# Fitting a three-helix minibinder to FlgB

FlgB is a protein of the rod in the basal body of the bacterial flagellum. The site considered here is mostly helical, combining a short stretch near the start of the chain with a longer one toward its end.

The target sequence: MDLINSRTRDIAAMALDGLYERQRAHSANIANAATPGFQRTDVVFEDQLQSIREGYDLKTEIKLQNSDPNLWKKNPKEALEALKRQDPAQLAFLNSDLGKDYKPVVADGFGPSVSTDGNNVVLEEEMLKAAKTGTQYTIVATLLGKSFKGLESVIKGQPS

The starting binder, 63 residues long: MSAFEEFEEIVDDVDDPDLRRAMRRQLREARELARAASRGSREERRRAFERYLEAFLEGRRRL

Backbone model:
Amino acid sequence: MDLINSRTRDIAAMALDGLYERQRAHSANIANAATPGFQRTDVVFEDQLQSIREGYDLKTEIKLQNSDPNLWKKNPKEALEALKRQDPAQLAFLNSDLGKDYKPVVADGFGPSVSTDGNNVVLEEEMLKAAKTGTQYTIVATLLGKSFKGLESVIKGQPS
Amino acid sequence: MSAFEEFEEIVDDVDDPDLRRAMRRQLREARELARAASRGSREERRRAFERYLEAFLEGRRRL
């Protein structure tokens, strides 16, 4: 399994985690649409994913800038040792786990106050958000599974 | 294109018949939830949400 497939799988898995947590937040908001004083919550994760993707791109740029690009393809161990001798901070970054602290964030959701009891849930909007979020979850999960199964099928299903 | 339209296109491309059936149920219940959210009584909204959540969770288990 090459590095590009691993990165794509990790980012998709993080998106699925975020979408599932968001769906749970919308479900809780819907369940509490009549609860006096209830404040809706949202789940936010896309900016973290963007930062993680940018970090992966930076790792690639560092590898290309700090050594012969053909050396990285041909002898990645020697390229890494050369970088290690030059810049320990860049080596530490290259070895870091960019997704280690990834966590979808539960935040107070803003909405117009629609009742005198302070509840800010607009039930119609929340139900539509729940439907959209669950649909997006299934889209991402299906595309990830299809791509993974497609690779497996090519390796496994050598026919005739 | 709306999320429902994108979902429908992906469902047509799913080879596993059990998964495709579950995804079609999820889409159907999501459309009913949207309709109930706009026009339904309180009880119709609750029932539509419960059916949608069940369909979503069933689809998730098959993935």

Every structure and outcome below is computed, with a model's assessment of the interface standing in for any measurement. Each variant is compared with the parent sequence, the best design up to that point. At the outset, the model cannot place the binder on FlgB with confidence.

## The binder's outer helices

R60L scores below the starting sequence. It trades a charged side chain in the binder's helix 3 for a hydrophobic one, but neither version docks reliably, so contacts cannot explain the drop.

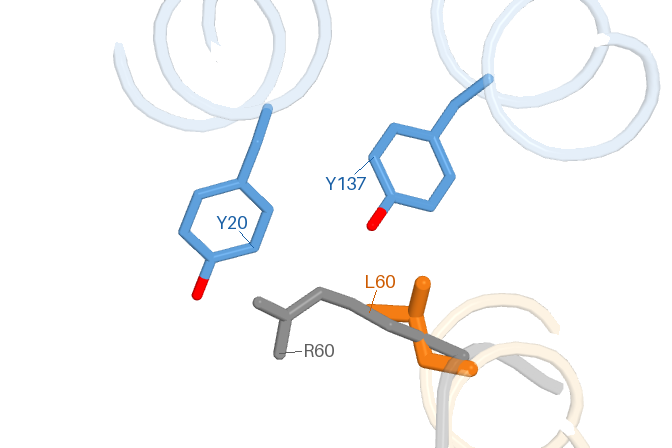
R60L near target Tyr20 and Tyr137, with the old side chain in gray, the new one in orange and target residues in blue. The close-ups each come from a single predicted structure, whose polar contacts are dashed; the discussion ignores those that don't recur across predictions.

D13E is computed to be favorable and becomes the parent sequence. The new Glu13, in helix 1, makes no consistent contact with FlgB. Glutamate generally suits a helix better than aspartate, so the benefit may lie in the binder's own structure.

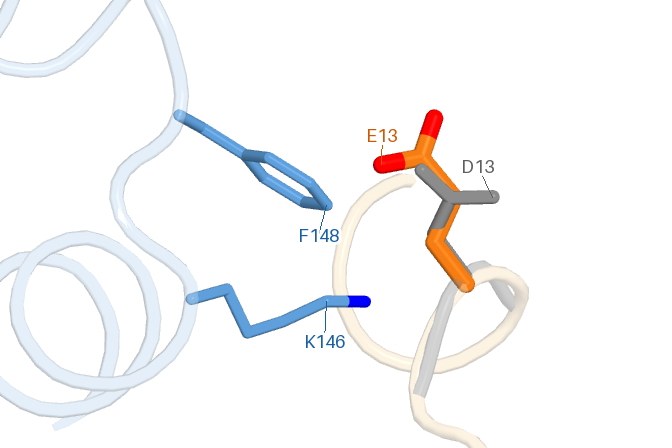
D13E with target Lys146 and Phe148, the old binder laid onto the new pose.

## The patch around target Met127

With L33Y, computed binding goes down sharply. Leu33, in the binder's helix 2, rests against target Met127, and with tyrosine there the model loses a dependable pose. The larger ring may not fit the space.

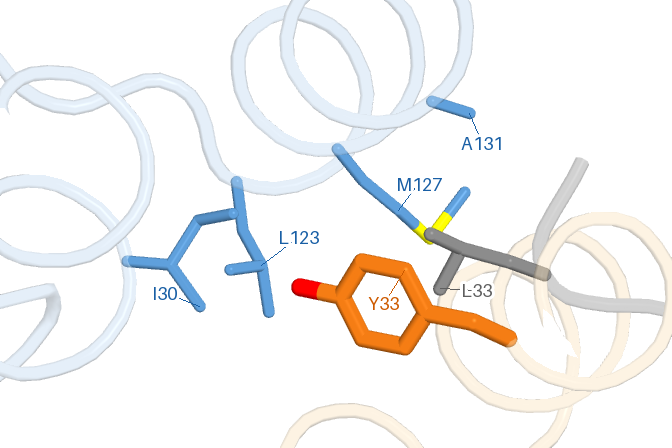
L33Y with target Ile30, Leu123, Met127 and Ala131.

A37L is a far better predicted binder and is carried forward. The binder's Ala37 already meets target Glu124 and Met127, and leucine extends that contact to Leu128, plausibly filling room that alanine leaves empty.

Its neighbors adjust as well. Binder Arg45 gains a salt bridge with target Glu124, and binder Phe49 trades contact with Ser27 for Met127. The binder's Leu33 loosens from Met127, and its Tyr52 gives up a hydrogen bond to the backbone of target Ala130.

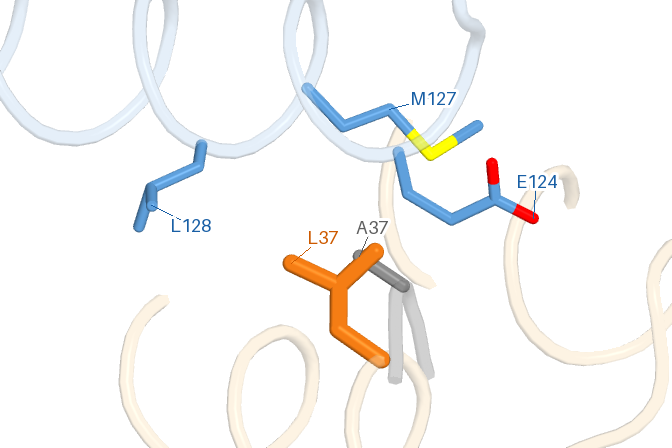
A37L with target Glu124, Met127 and Leu128.

F49Y scores about level with the parent sequence and is not kept. Either ring in helix 3 lies against target Ile30, Met127 and Ala130. Tyrosine adds a hydrogen bond to target Ser27, and binder Gln26 gains packing on target Thr138, without net benefit. The new bond may only repay the cost of taking a hydroxyl out of water.

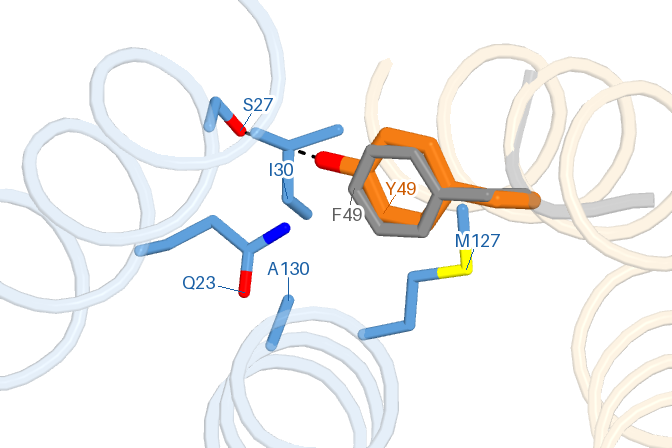
F49Y with target Gln23, Ser27, Ile30, Met127 and Ala130.

I10A+D15E+L37F scores far below the parent sequence. The binder's Ile10 covers target Ile139, Thr142 and Leu143, whereas alanine only grazes Thr142, and binder Glu6 also loses Ile139. Phe37 keeps leucine's partners, and loop position 15 remains at the fringe of target Lys146. Lost hydrophobic packing at position 10 is a plausible cause, though the changes are not separated.

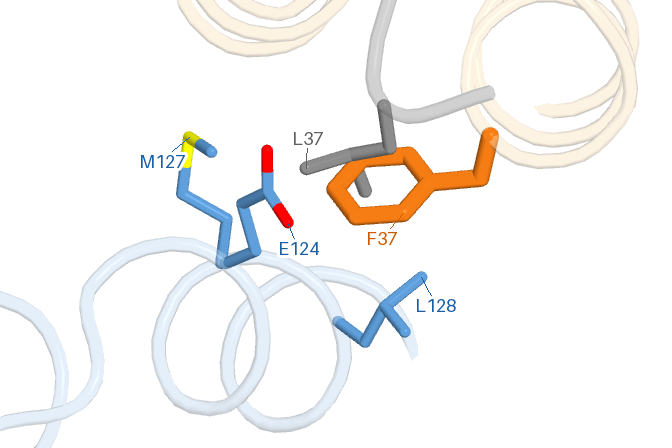
L37F with target Glu124, Met127 and Leu128.

E13M+R45F+R60K is much less likely to bind, by the model, which no longer settles on a pose. In the parent sequence, Arg45 pairs with target Glu124 and leans on Met127. Arg60 lies against target Tyr20 and Tyr137, hydrogen-bonding to the latter, while Glu13 brushes target Lys146 and Phe148. Phenylalanine cannot form the salt bridge and lysine lacks arginine's flat guanidinium group, but no single change can be blamed.

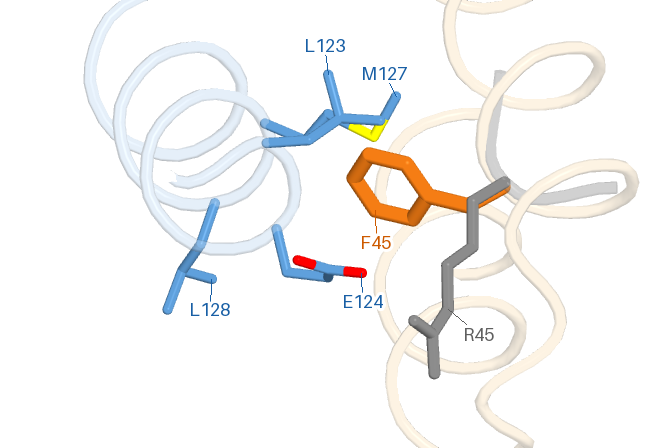
R45F with target Leu123, Glu124, Met127 and Leu128, the variant laid onto the earlier design's pose.

R46I is computed to be unfavorable. Arg46, in helix 3, only skims target Ile30, Ala33, Leu123 and Met127, and isoleucine sits more firmly against the last two. However, binder Phe56 loses target Tyr20, so a local gain may come at a price farther along the helix.

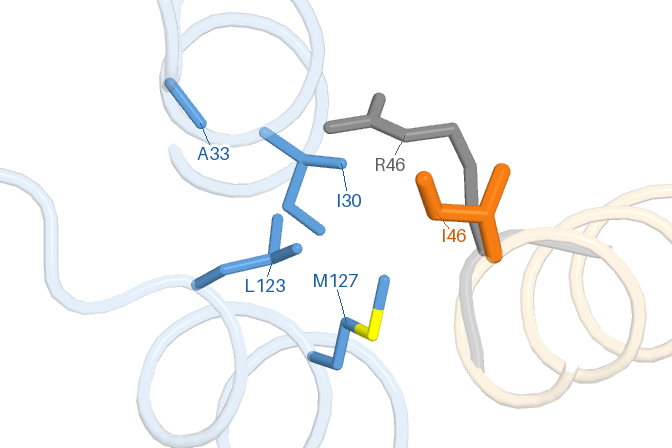
R46I with target Ile30, Ala33, Leu123 and Met127.

For F4L+R46Q+F49M, computed binding falls steeply, and the binder adopts a different pose. Its residue 4 moves from target Thr135 to Ile139. Positions 46 and 49 leave the Met127 patch, with Gln46 hydrogen-bonding to target Thr8 and the Asn5 backbone, and Met49 meeting target Ile4, Thr8 and Leu144. Losing the aromatic rings may unseat the binder, although that is an inference from combined changes.

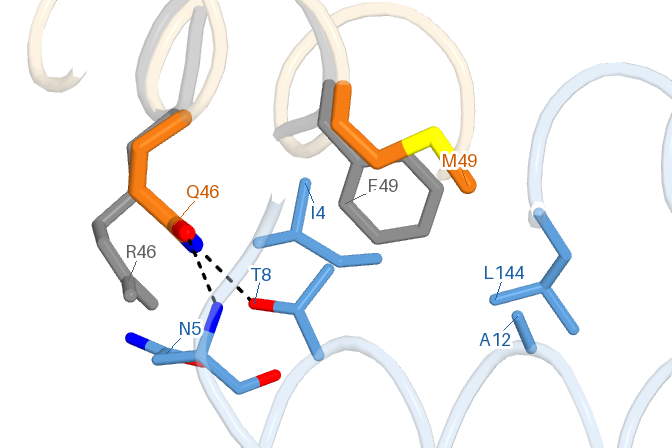
F49M and R46Q with target Ile4, Asn5, Thr8, Ala12 and Leu144, the old binder laid onto the new pose.

## The middle of the interface

Q26T is a much poorer predicted binder, with no reliable placement. Gln26 reaches from helix 2 to hydrogen-bond with target Thr138 and the backbone of Gly134. Threonine is polar too, but probably too short to span that gap, and its branched shape is less suited to a helix.

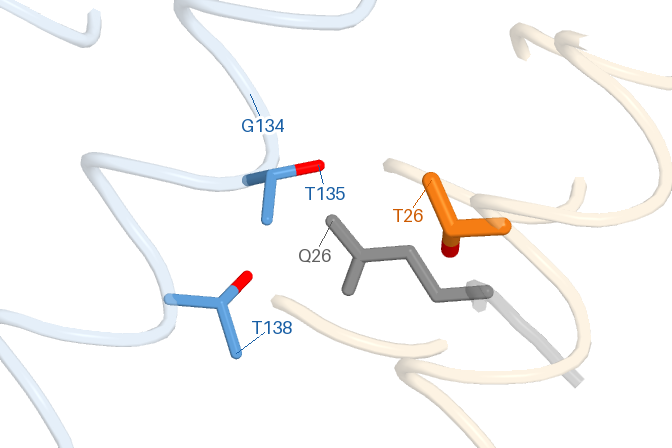
Q26T with target Gly134, Thr135 and Thr138.

M23F lowers computed binding. The binder's Met23 nestles against target Thr138 and Thr142, while phenylalanine keeps only Thr138. Binder Gln26 gains packing on Thr138, but binder Glu6 loses target Ile139. A flexible chain seems to follow this surface better than a rigid ring.

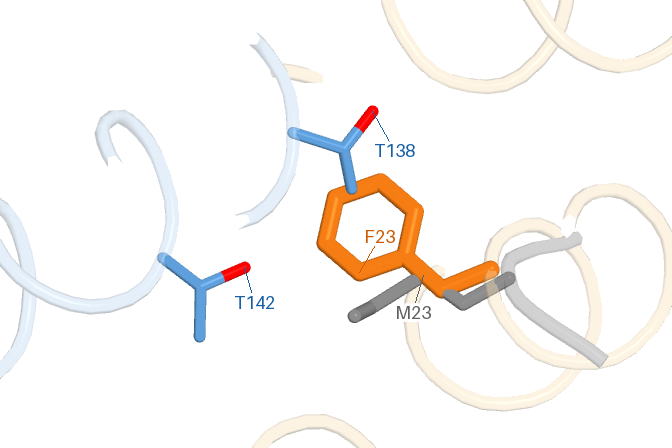
M23F with target Thr138 and Thr142.

Y52F is computed to be strongly unfavorable. The ring in helix 3 still rests on target Ala131, but tyrosine's hydrogen bonding to the target backbone at Ala131 and Thr135 is gone. Since the side chains differ only by a hydroxyl, that group appears to be an important anchor.

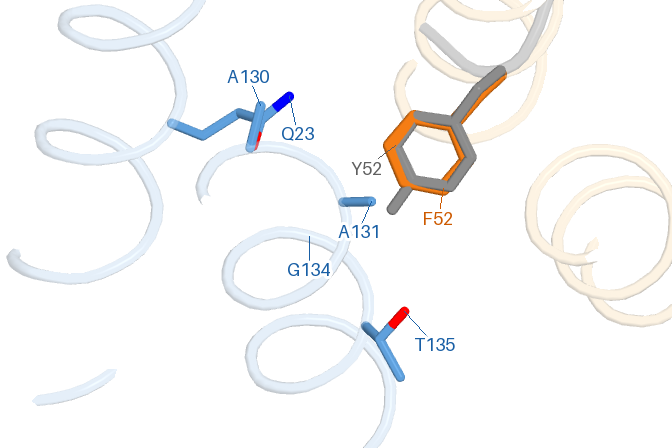
Y52F with target Gln23, Ala130, Ala131, Gly134 and Thr135.

F49R scores far below the parent sequence and leaves the pose uncertain. The binder's Phe49 occupies a nonpolar pocket formed by target Ile30, Met127 and Ala130. Arginine would bring a charge into it, which probably explains why it fails where tyrosine is tolerated.

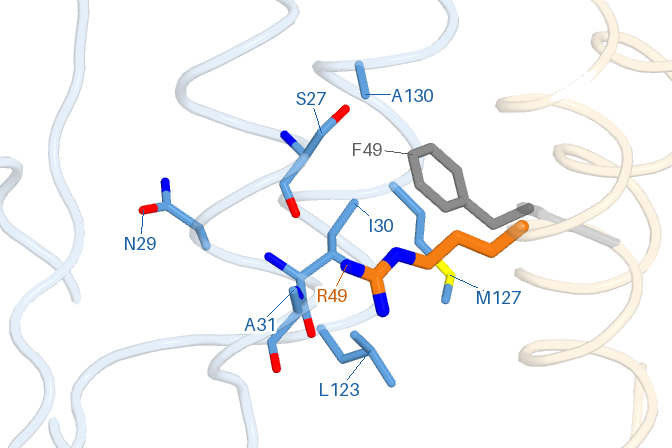
F49R with target Ser27, Ile30, Met127 and Ala130, the variant laid onto the earlier design's pose.

By the model, M23K+L33K+L63F is far less likely to bind, and it cannot be docked with confidence. In the parent sequence, Met23 covers target Thr138 and Thr142, Leu33 lightly meets target Met127 and Ala131, and the terminal Leu63 sits on target Ala141. Charged lysines at hydrophobic positions could disturb the interface or the fold, and the bulkier Phe63 may also contribute.

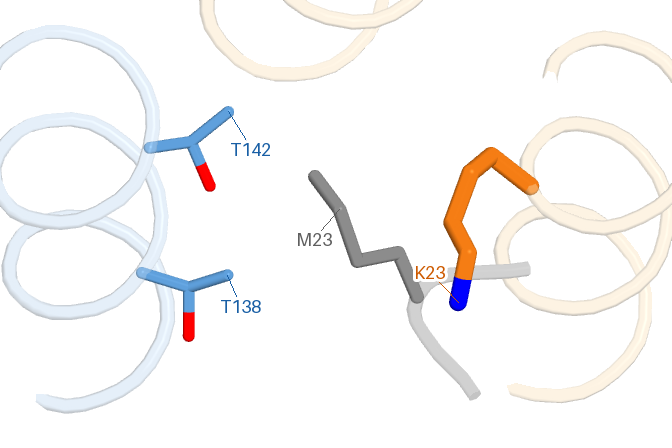
M23K with target Thr138 and Thr142, the variant laid onto the earlier design's pose.

## The rim and the faces of helices 1 and 3

E13F sends computed binding down a long way. The binder's Glu13 has only glancing contact with target Lys146 and Phe148, and phenylalanine finds no lasting partner, although binder Gln26 gains packing on target Thr138. These contacts do little to explain so large a drop. Losing a negative charge near Lys146 is one possibility.

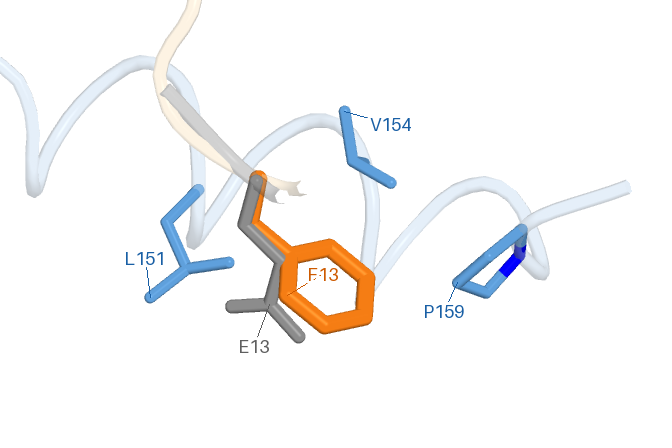
E13F with target Leu151, Val154 and Pro159, the old binder laid onto the new pose.

F4N is a far poorer predicted binder. Phe4, near the start of helix 1, lies against target Thr135, which the smaller, polar asparagine hardly reaches. A new salt bridge between binder Asp15 and target Lys146 does not compensate, suggesting that the ring's nonpolar surface matters more.

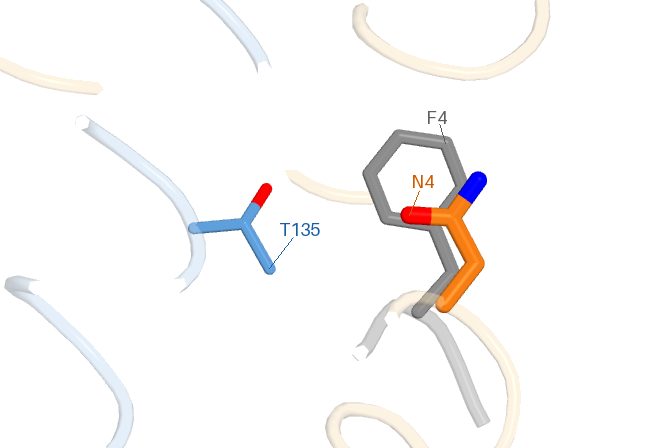
F4N with target Thr135.

L63S is computed to be very unfavorable, and the model loses confidence in the pose. Although Leu63 is the binder's last residue, it makes hydrophobic contact with target Ala141. Serine is probably too small and polar to hold that end in place.

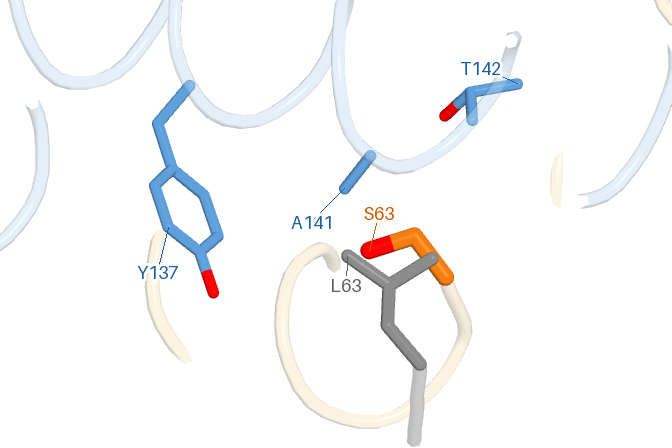
L63S with target Tyr137, Ala141 and Thr142.

Y52H scores far below the parent sequence, with no clear docking arrangement. Histidine can form hydrogen bonds, but it likely falls short of the target backbone at Ala131 and Thr135. Together with Y52F, this suggests that the position needs both tyrosine's reach and its hydroxyl.

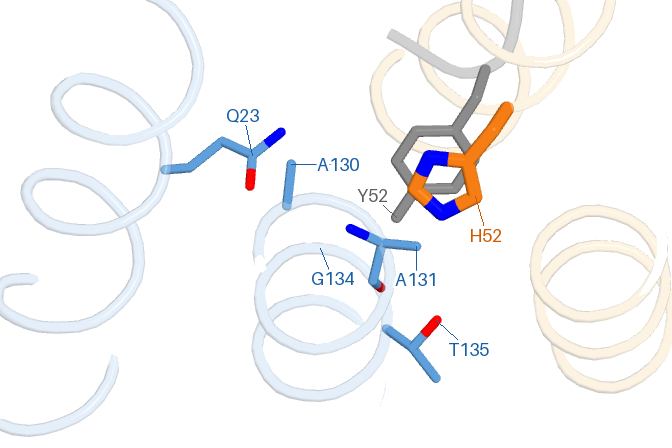
Y52H with target Gln23, Ala130, Ala131, Gly134 and Thr135.

I10L+R46I+F49Y scores above the parent sequence and replaces it. The binder's Leu10 keeps isoleucine's contacts with target Ile139, Thr142 and Leu143, while Ile46 only brushes target Leu123 and Met127. Tyr49 stays in its pocket and adds hydrogen bonds to target Gln23 and Ser27. Alone, R46I is unfavorable and F49Y neutral, and I10L is never tested separately. The gain could therefore come from Leu10 or from the combination.

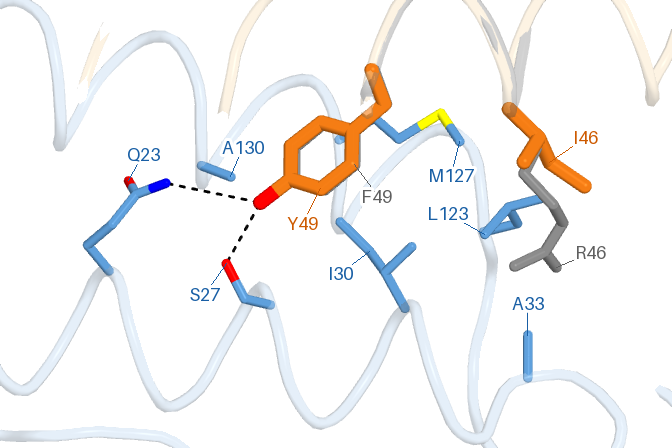
F49Y and R46I with target Gln23, Ser27, Ile30, Leu123, Met127 and Ala130.

## The whole interface

The best design overall carries I10L+D13E+A37L+R46I+F49Y. It is a far better predicted binder than the start, and the model is confident of its interface.

Its sequence: MSAFEEFEELVDEVDDPDLRRAMRRQLREARELARALSRGSREERIRAYERYLEAFLEGRRRL

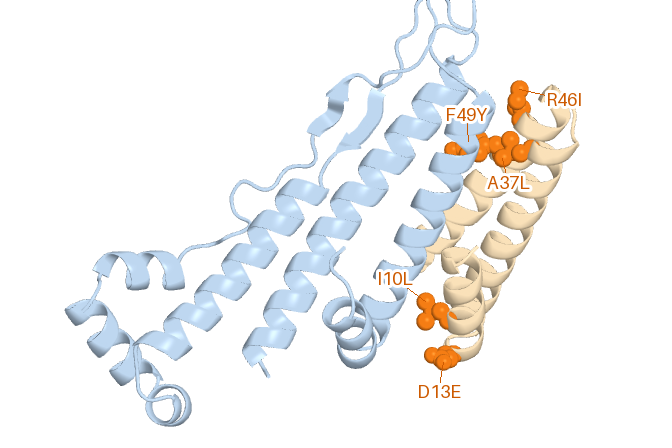
The final complex, with the target in pale blue, the binder in pale orange and side chains that differ from the start as orange spheres.

The predictions favor hydrophobic coverage along FlgB's helical face. On the binder, that means leucine at 37 against target Met127 and Leu128, phenylalanine or tyrosine at 49 in the Ile30 pocket, and flexible methionine at 23 across Thr138 and Thr142. At the ends, binder Phe4 covers target Thr135 and binder Leu63 covers Ala141. The binder's Phe7, Leu10 and Phe56 add further packing, though their individual contributions are untested.

The favored polar groups are those long enough to reach a partner, above all binder Tyr52 and Gln26, which bond to the target backbone. Glutamate is preferred at binder position 13, where its backbone hydrogen-bonds to target Lys146 in the final model. Binder Arg45 pairs with target Glu124, and binder Arg60 with target Tyr137.

The predictions argue against a charge in the pocket at binder position 49, aromatic rings at 13, 23 or 33, small polar residues at 4 or 63, and shortening the hydrogen-bonding side chains at 26 and 52.